Engineer: Bacterial acyl carrier protein offers a small, greasy helical surface bordered by acidic residues. How does a minibinder cover the hydrophobic part while satisfying the polar groups around it?

The target is: MSNIEKLKKAFADALLIDESNVTDSLVYQSIPEWDSVSHMILINEIESTFDISIETDDVIDMSSFAKAKEILNKYNVEF

The starting binder is: SPEEKAEANREKARVLAAAILEKPPPLPKKIVEALVRVMRDGIPEELYERLEEAAERYMDPDADGEEAREAWAEIREIMREVLQ

Structure prediction before any mutation:
């Protein structure tokens, strides 16, 4: 799977939503499925998927799918 | 470094514990299952073992409503201890 496909799957699995709804317009709390609990589950899914440890400031800043792609470049995950 | 990773894991566990305590009961079983995974590396082993046991009781398909409520209450108590 490509990195973008892996990331979409991580989002879908953590938020319990369909992959087709994982788009650049998906923003934290824009849907009820993405709240403070599911956010931390999402971070863990991403960390497990890419074998990385995301810093606390980046956890806080990861406020959208688009932003997630930008942040993950810092961890050598390219899209 | 190993120390920085351990501290990050503890901080993530604390953030999730606080978030869990703010949610109205009940939590979906899938969320409880994921909670156990997130906490694995961020809390003391004794507390993690209690969490695994409580989560197992909570997710047990044969548990009655009182048993599920008791398991949930134990999960919440563990989250409070994570924050101490």
């Amino acid at each position: 799977m490509s990195n973008i496909e892996k990331l979409k799957k991580a989002f879908a699995d953590a938020l319990l939503i369909d992959e087709s709804n994982v788009t650049d317009s998906l923003v934290y709390q824009s849907i009820p499925e993405w709240d403070s609990v599911s956010h931390m589950i999402l971070i863990n899914e991403i960390e497990s998927t890419f074998d990385i440890s995301i810093e606390t400031d980046d956890v806080i800043d990861m406020s959208s799918f688009a932003k997630a792609k930008e942040i993950l470049n810092k961890y050598n995950v390219e899209f | 470094s190993p120390e920085e990773k351990a501290e990050a894991n503890r901080e993530k566990a604390r953030v999730l514990a606080a978030a869990i305590l703010e949610k109205p009961p009940p939590l979906p079983k899938k969320i409880v299952e994921a909670l156990v995974r997130v906490m694995r590396d961020g809390i003391p082993e004794e507390l993690y073992e209690r969490l695994e046991e409580a989560a197992e009781r909570y997710m047990d398909p044969d548990a009655d409503g009182e048993e599920a409520r008791e398991a949930w209450a134990e999960i919440r108590e563990i989250m409070r201890e994570v924050l101490q």

Analyst: Every structure and outcome here is computed, and none is measured. Mutations are always in the binder, and each variant is compared with the parent, the best design so far.

Engineer: Take Lys12 to Tyr, in helix 1. The lysine lies against target Met40, forms a salt bridge with Glu47 and hydrogen-bonds to the Ile54 backbone.

Analyst: It is predicted to be very harmful. No reliable pose emerges, but tyrosine presumably cannot replace a flexible chain with a positive tip.

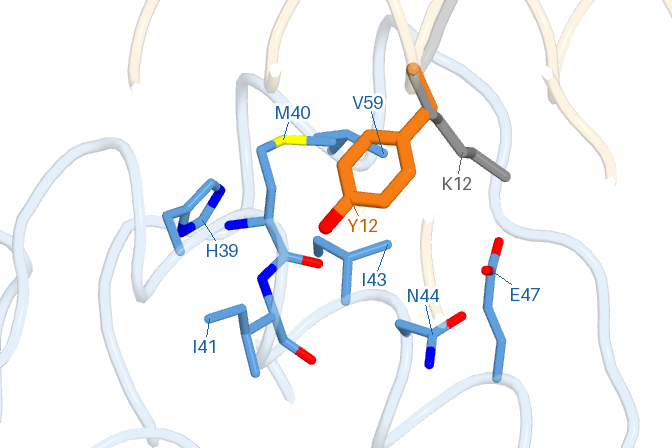
Lys12 to Tyr overlaid on the parent's pose, with the old side chain gray, the new orange, and target residues including Met40 and Glu47 blue. Throughout, dashed lines are the polar contacts of just the one model drawn; only those that persist from model to model count as bonds in the text.

Engineer: What about Ile20 to Val in helix 1 with Ala34 to Gln in helix 2? The originals touch target Val37 and Ile41, respectively.

Analyst: The pair comes out far ahead in the prediction and becomes the parent. Val20 only grazes Val37, while Gln34 keeps Ile41 and hydrogen-bonds to the target's Asp13 backbone. That bond may explain the gain, though neither mutation is isolated.

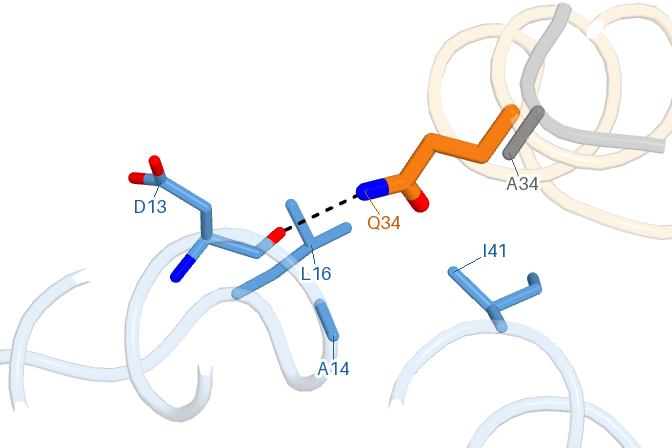
Ala34 to Gln, near target Asp13 and Ile41.

Engineer: And Glu22 to Gln? This helix 1 residue just brushes target Ser36.

Analyst: It is predicted to be harmless, without a gain, so the parent stays. Gln22 makes no lasting contact, suggesting a peripheral position.

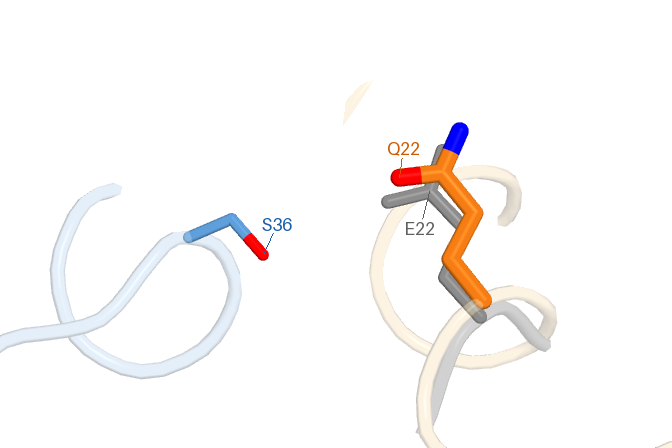
Glu22 to Gln, beside target Ser36.

Engineer: Ala8, in helix 1, grazes target Ser53. How does Ala8 to Leu fare?

Analyst: It ranks far better and is carried forward. Leu8 lightly touches the target loop from Ser53 toward Thr56, and binder Glu11 now rests against Thr56. The longer side chain may help seat this end of the helix.

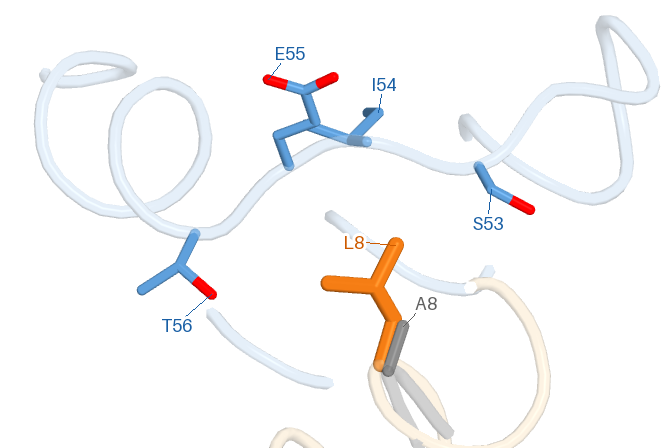
Ala8 to Leu, along target Ser53 through Thr56.

Engineer: Consider Lys5 to Leu with Ala19 to Val, both in helix 1. Lys5 skims target Ser53, and Ala19 sits against Ser36 and Val37.

Analyst: This is computed to be strongly unfavorable, with no dependable pose. A branched residue may crowd position 19, but either mutation could be responsible.

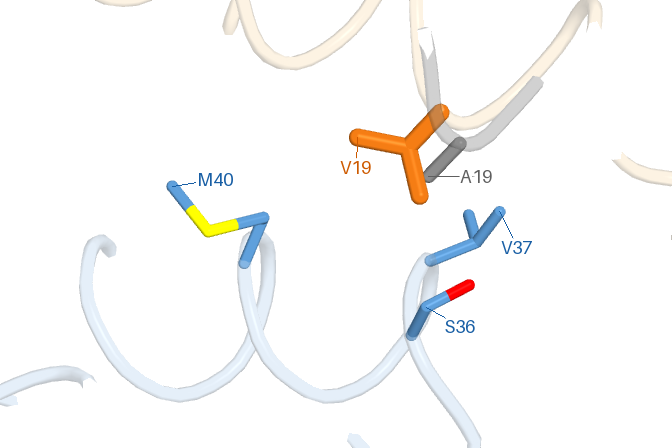
Ala19 to Val, facing target Ser36 and Val37.

Engineer: What of Leu8 to Ala with Ile31 to Leu? Leu8 brushes that target loop, while Ile31, in helix 2, contacts target Leu16 and Ile41.

Analyst: The variant ranks worse. Ala8 grazes only Ser53, and Leu31 trades target Leu16 for Val37 while keeping Ile41. Undoing the helpful Leu8 probably contributes.

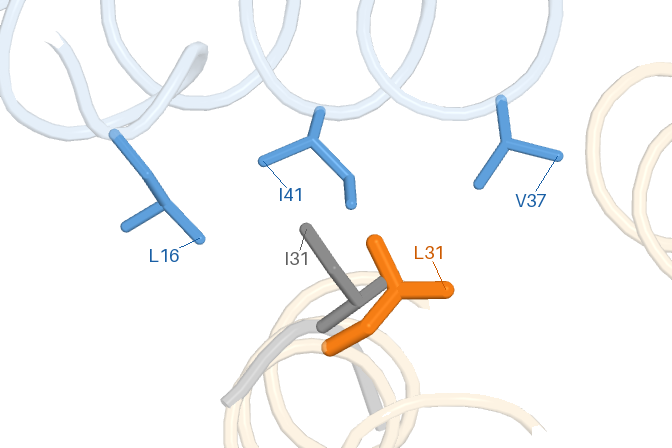
Ile31 to Leu, among target Leu16, Val37 and Ile41.

Engineer: Next, Leu16 to Met with Lys23 to Val. Binder Leu16, in helix 1, covers target Val37 and Met40. Lys23, in the following loop, pairs with target Asp35 and touches Val37.

Analyst: They come out far behind in the prediction. The hydrophobic contacts persist and the salt bridge disappears, but that need not be the cause, since methionine could simply fit less well.

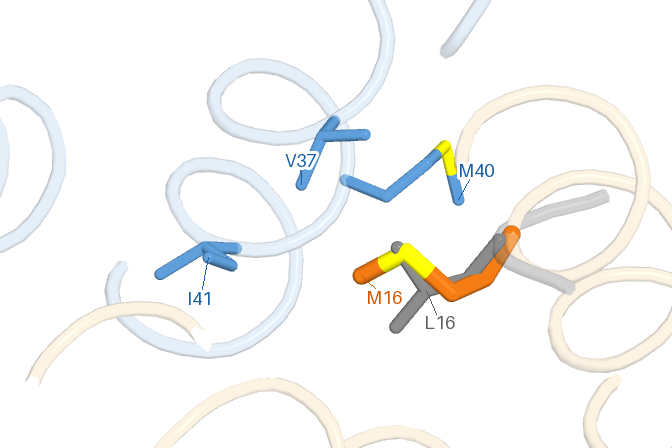
Leu16 to Met, over target Val37 and Met40.

Engineer: Suppose Lys12 to Arg joins Gln34 to Arg. Lys12 holds target Met40, Glu47 and Ile54, and Gln34 holds Asp13 and Ile41.

Analyst: That is predicted to be very harmful. Arg34 keeps its partners and Arg12 its polar bonds, but Arg12 leaves Met40, and binder Glu11 no longer rests on target Thr56. The bulkier tip may fit position 12 poorly, though Arg34 could contribute.

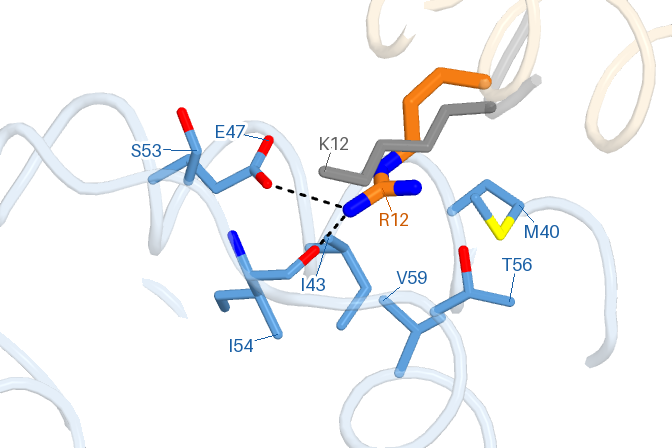
Lys12 to Arg, near target Met40, Glu47 and Ile54.

Engineer: How about Lys5 to Tyr alone, where lysine hardly reaches target Ser53?

Analyst: It ranks worse. Tyr5 makes fuller contact with Ser53, so the contacts don't explain the loss.

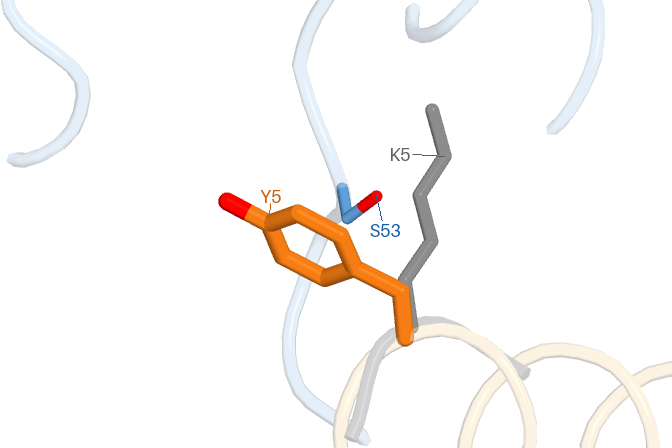
Lys5 to Tyr, beside target Ser53.

Engineer: And Gln34 to Tyr, where glutamine meets target Ile41 and the Asp13 backbone?

Analyst: It is computed to be strongly unfavorable, and the pose is uncertain. A rigid ring probably cannot reproduce glutamine's hydrogen-bond geometry.

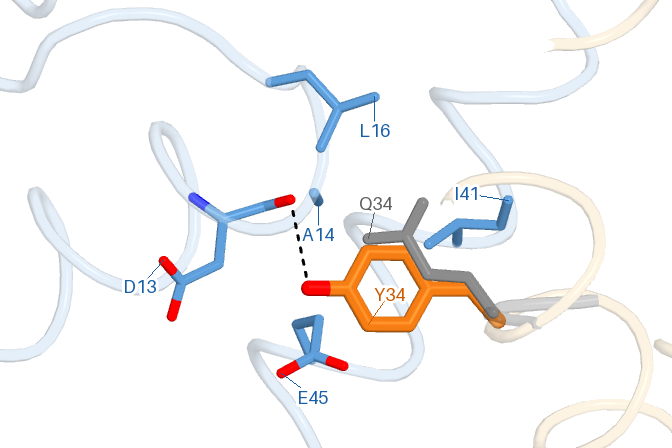
Gln34 to Tyr, near target Asp13 and Ile41.

Engineer: Take Glu11 to Gln with Val38 to Leu. Glu11, in helix 1, hydrogen-bonds to target Thr56. Val38, in helix 2, lies against target Ile41 and Asn44.

Analyst: The pair ranks far worse and yields no trustworthy pose. Crowding at 38 and lost charge at 11 are both plausible causes.

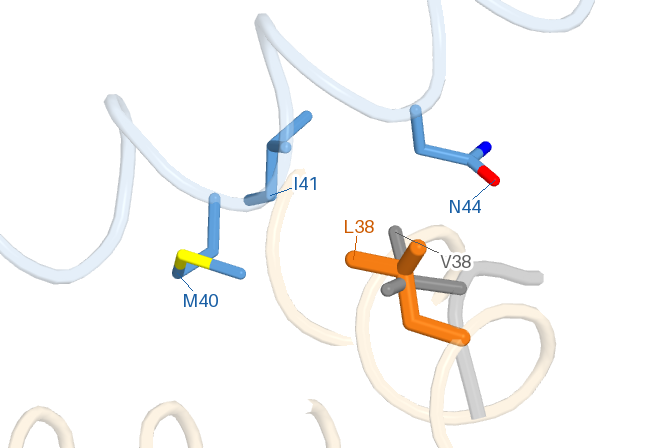
Val38 to Leu, facing target Ile41 and Asn44.

Engineer: What about Lys23 to Leu with Val38 to Asn? Lys23 meets target Asp35 and Val37, and Val38 meets Ile41 and Asn44.

Analyst: This comes out far behind in the prediction. Without a reliable pose, contacts cannot tell us which mutation matters.

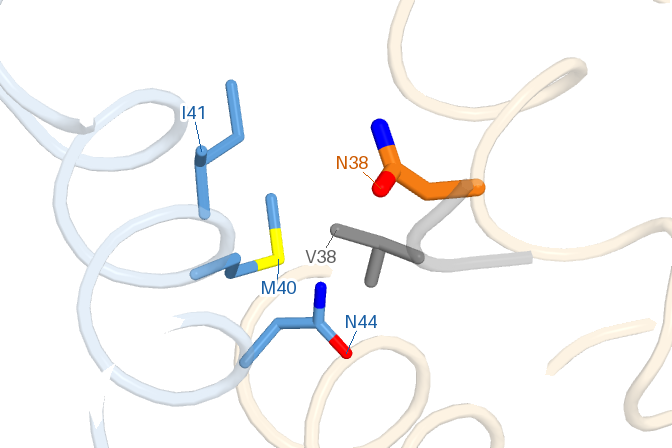
Val38 to Asn, near target Met40, Ile41 and Asn44.

Engineer: Then Lys12 to His with Val20 to Met? Lys12 has its salt bridge to target Glu47, while Val20 grazes Val37.

Analyst: They are predicted to be very harmful. His12 touches target Met40 and Val59 and keeps the Ile54 bond, but loses Glu47. Met20 still only skims Val37, and binder Glu11 loses its packing against target Thr56. Histidine is probably too short and too weakly charged, though it isn't tested alone.

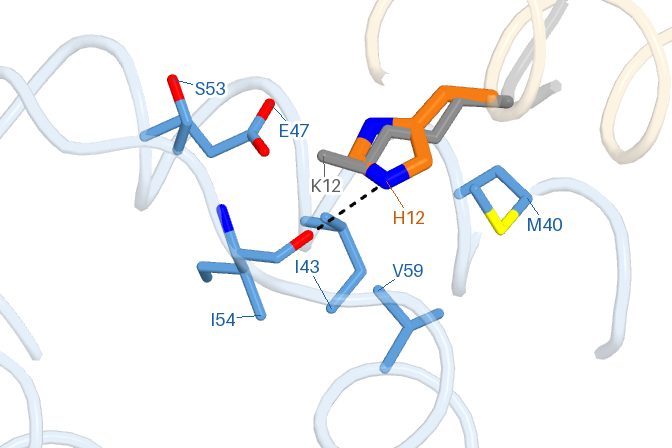
Lys12 to His, among target Met40, Glu47, Ile54 and Val59.

Engineer: Consider Ile31 to Arg with Val38 to Ser. Both originals touch target Ile41, with Ile31 also on target Leu16 and Val38 on Asn44.

Analyst: This ranks better and becomes the parent. Arg31 lies along target Leu15 and Leu16 and hydrogen-bonds to the backbones of Ala14, Leu15 and Glu33. Ser38 keeps Asn44. Binder Gln34 gains a bond to the target's Ala14 backbone, while binder Lys12 and Val20 settle against target Ile43 and Val37. Arginine's ability to reach several carbonyls likely helps, although Ser38 may share the credit.

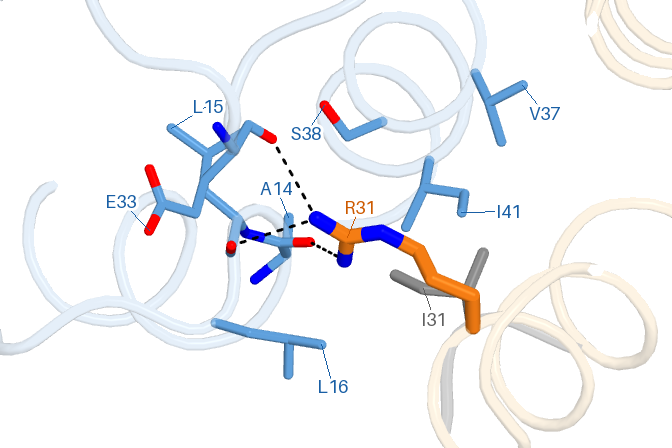
Ile31 to Arg, near target Ala14, Leu15, Leu16 and Glu33.

Engineer: What of Lys12 to Arg with Ala19 to Ile? Lys12 now touches target Met40, Ile43, Glu47 and Ile54, and Ala19 faces Ser36 and Val37.

Analyst: It is computed to be strongly unfavorable. Arg12 keeps the polar bonds but loses the packing. Ile19 retains its partners, yet binder Leu16 and Val20 lose target Val37, and Ser38 loses target Asn44. Added bulk may prop the surfaces apart.

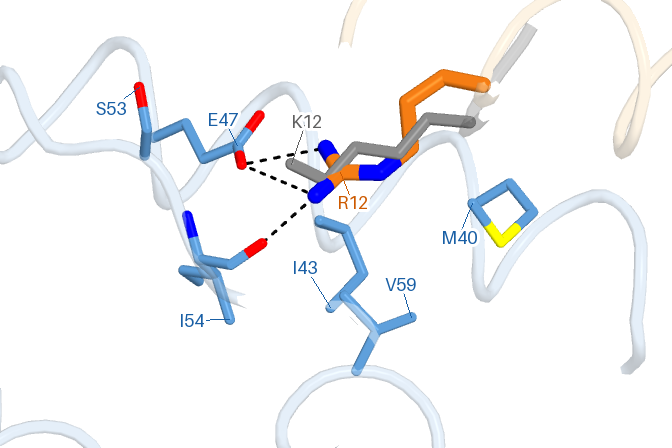
Lys12 to Arg, beside target Met40, Ile43 and Glu47.

Engineer: And Val15 to Leu with Arg31 to Ile? Val15, in helix 1, rests on target Met40, and Arg31 makes those backbone bonds.

Analyst: The variant comes out behind in the prediction. Binder Leu15 keeps Met40, but Ile31 touches only target Leu16, and binder Gln34 loses target Ala14 and Leu16. The diminished hydrogen-bond network is a likely cause.

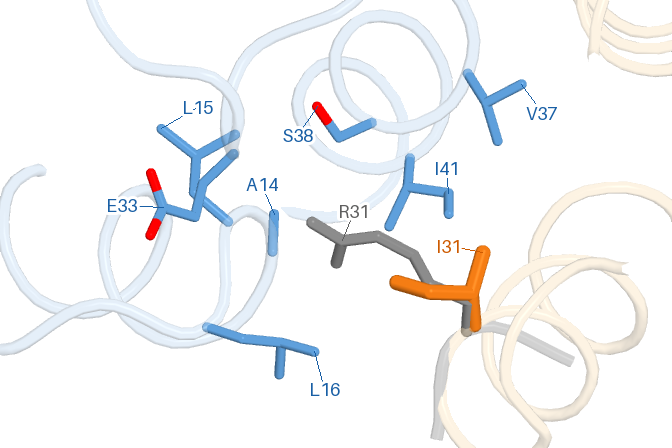
Arg31 to Ile, near target Ala14, Leu16 and Glu33.

Engineer: How about Glu11 to His with Arg31 to Ala? Glu11 bonds to target Thr56, and Arg31 to target Ala14, Leu15 and Glu33.

Analyst: That is predicted to be harmful. His11 merely brushes Thr56, Ala31 skims target Leu16 and Ile41, and binder Gln34 again loses target Ala14. Missing hydrogen bonds at either site could account for it.

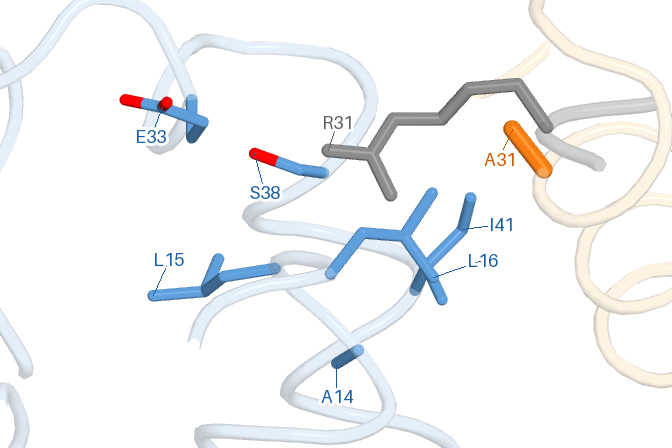
Arg31 to Ala, near target Leu16, Glu33 and Ile41.

Engineer: Take Leu8 to Tyr with Arg37 to Tyr. Leu8 skims target Ser53 through Thr56, and Arg37, in helix 2, grazes target Asn44 and Glu45.

Analyst: It ranks worse. Tyr37 has no stable contact. Tyr8 hydrogen-bonds to target Glu47 and the Ile54 backbone, while binder Lys12 loses target Ile43 and Ile54 and bonds to Asn44. Tyr8 may be competing for the lysine's partners.

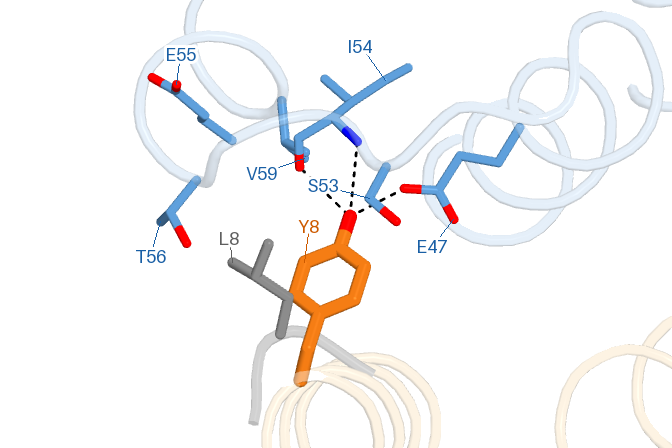
Leu8 to Tyr, near target Glu47, Ser53 and Ile54.

Engineer: And Lys23 to Glu, where lysine pairs with target Asp35 and touches Val37?

Analyst: It ranks about level, so the parent stays. Glu23 sits near the like-charged Asp35 without evident cost, suggesting that this loop salt bridge contributes little.

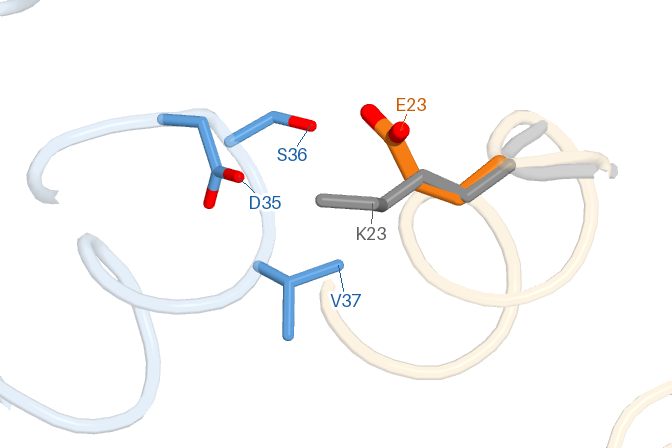
Lys23 to Glu, beside target Asp35 and Val37.

Engineer: Which design is best overall?

Analyst: The one carrying Ala8 to Leu, Ile20 to Val, Ile31 to Arg, Ala34 to Gln and Val38 to Ser. It ranks far better than the start, with a confidently predicted interface.

Its sequence is: SPEEKAELNREKARVLAAAVLEKPPPLPKKRVEQLVRSMRDGIPEELYERLEEAAERYMDPDADGEEAREAWAEIREIMREVLQ

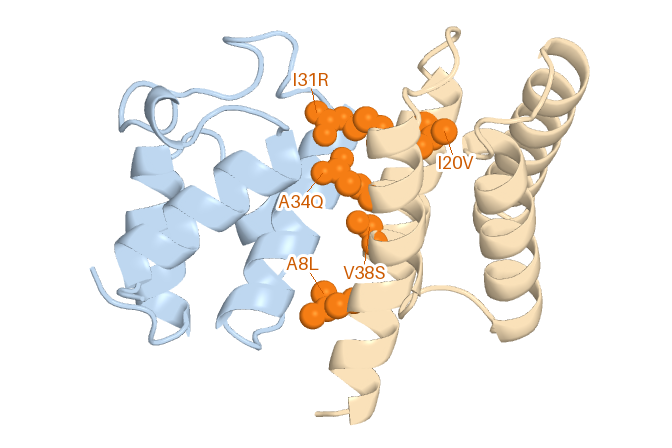
The final complex, with the target pale blue, the binder pale orange and side chains that differ from the start as orange spheres.

Engineer: So what does this target want from a binder?

Analyst: The predictions favor compact hydrophobic residues at binder positions 15, 16, 19 and 20 over target Val37 and Met40, with Leu8 beside the target loop. Around them, they favor well-fitted polar groups: Lys12 reaching target Glu47 and the Ile54 backbone, Glu11 meeting target Thr56, and Arg31 and Gln34 donating hydrogen bonds to the target backbone near Ala14, alongside a small Ser38.

They disfavor replacing Lys12 or placing tyrosine at 5 or 34. Extra bulk at 19 or 38 also looks unfavorable, though only paired mutations support that. Despite the target's acidity, positive charge appears dispensable at 23 and useful mainly where the whole side chain fits.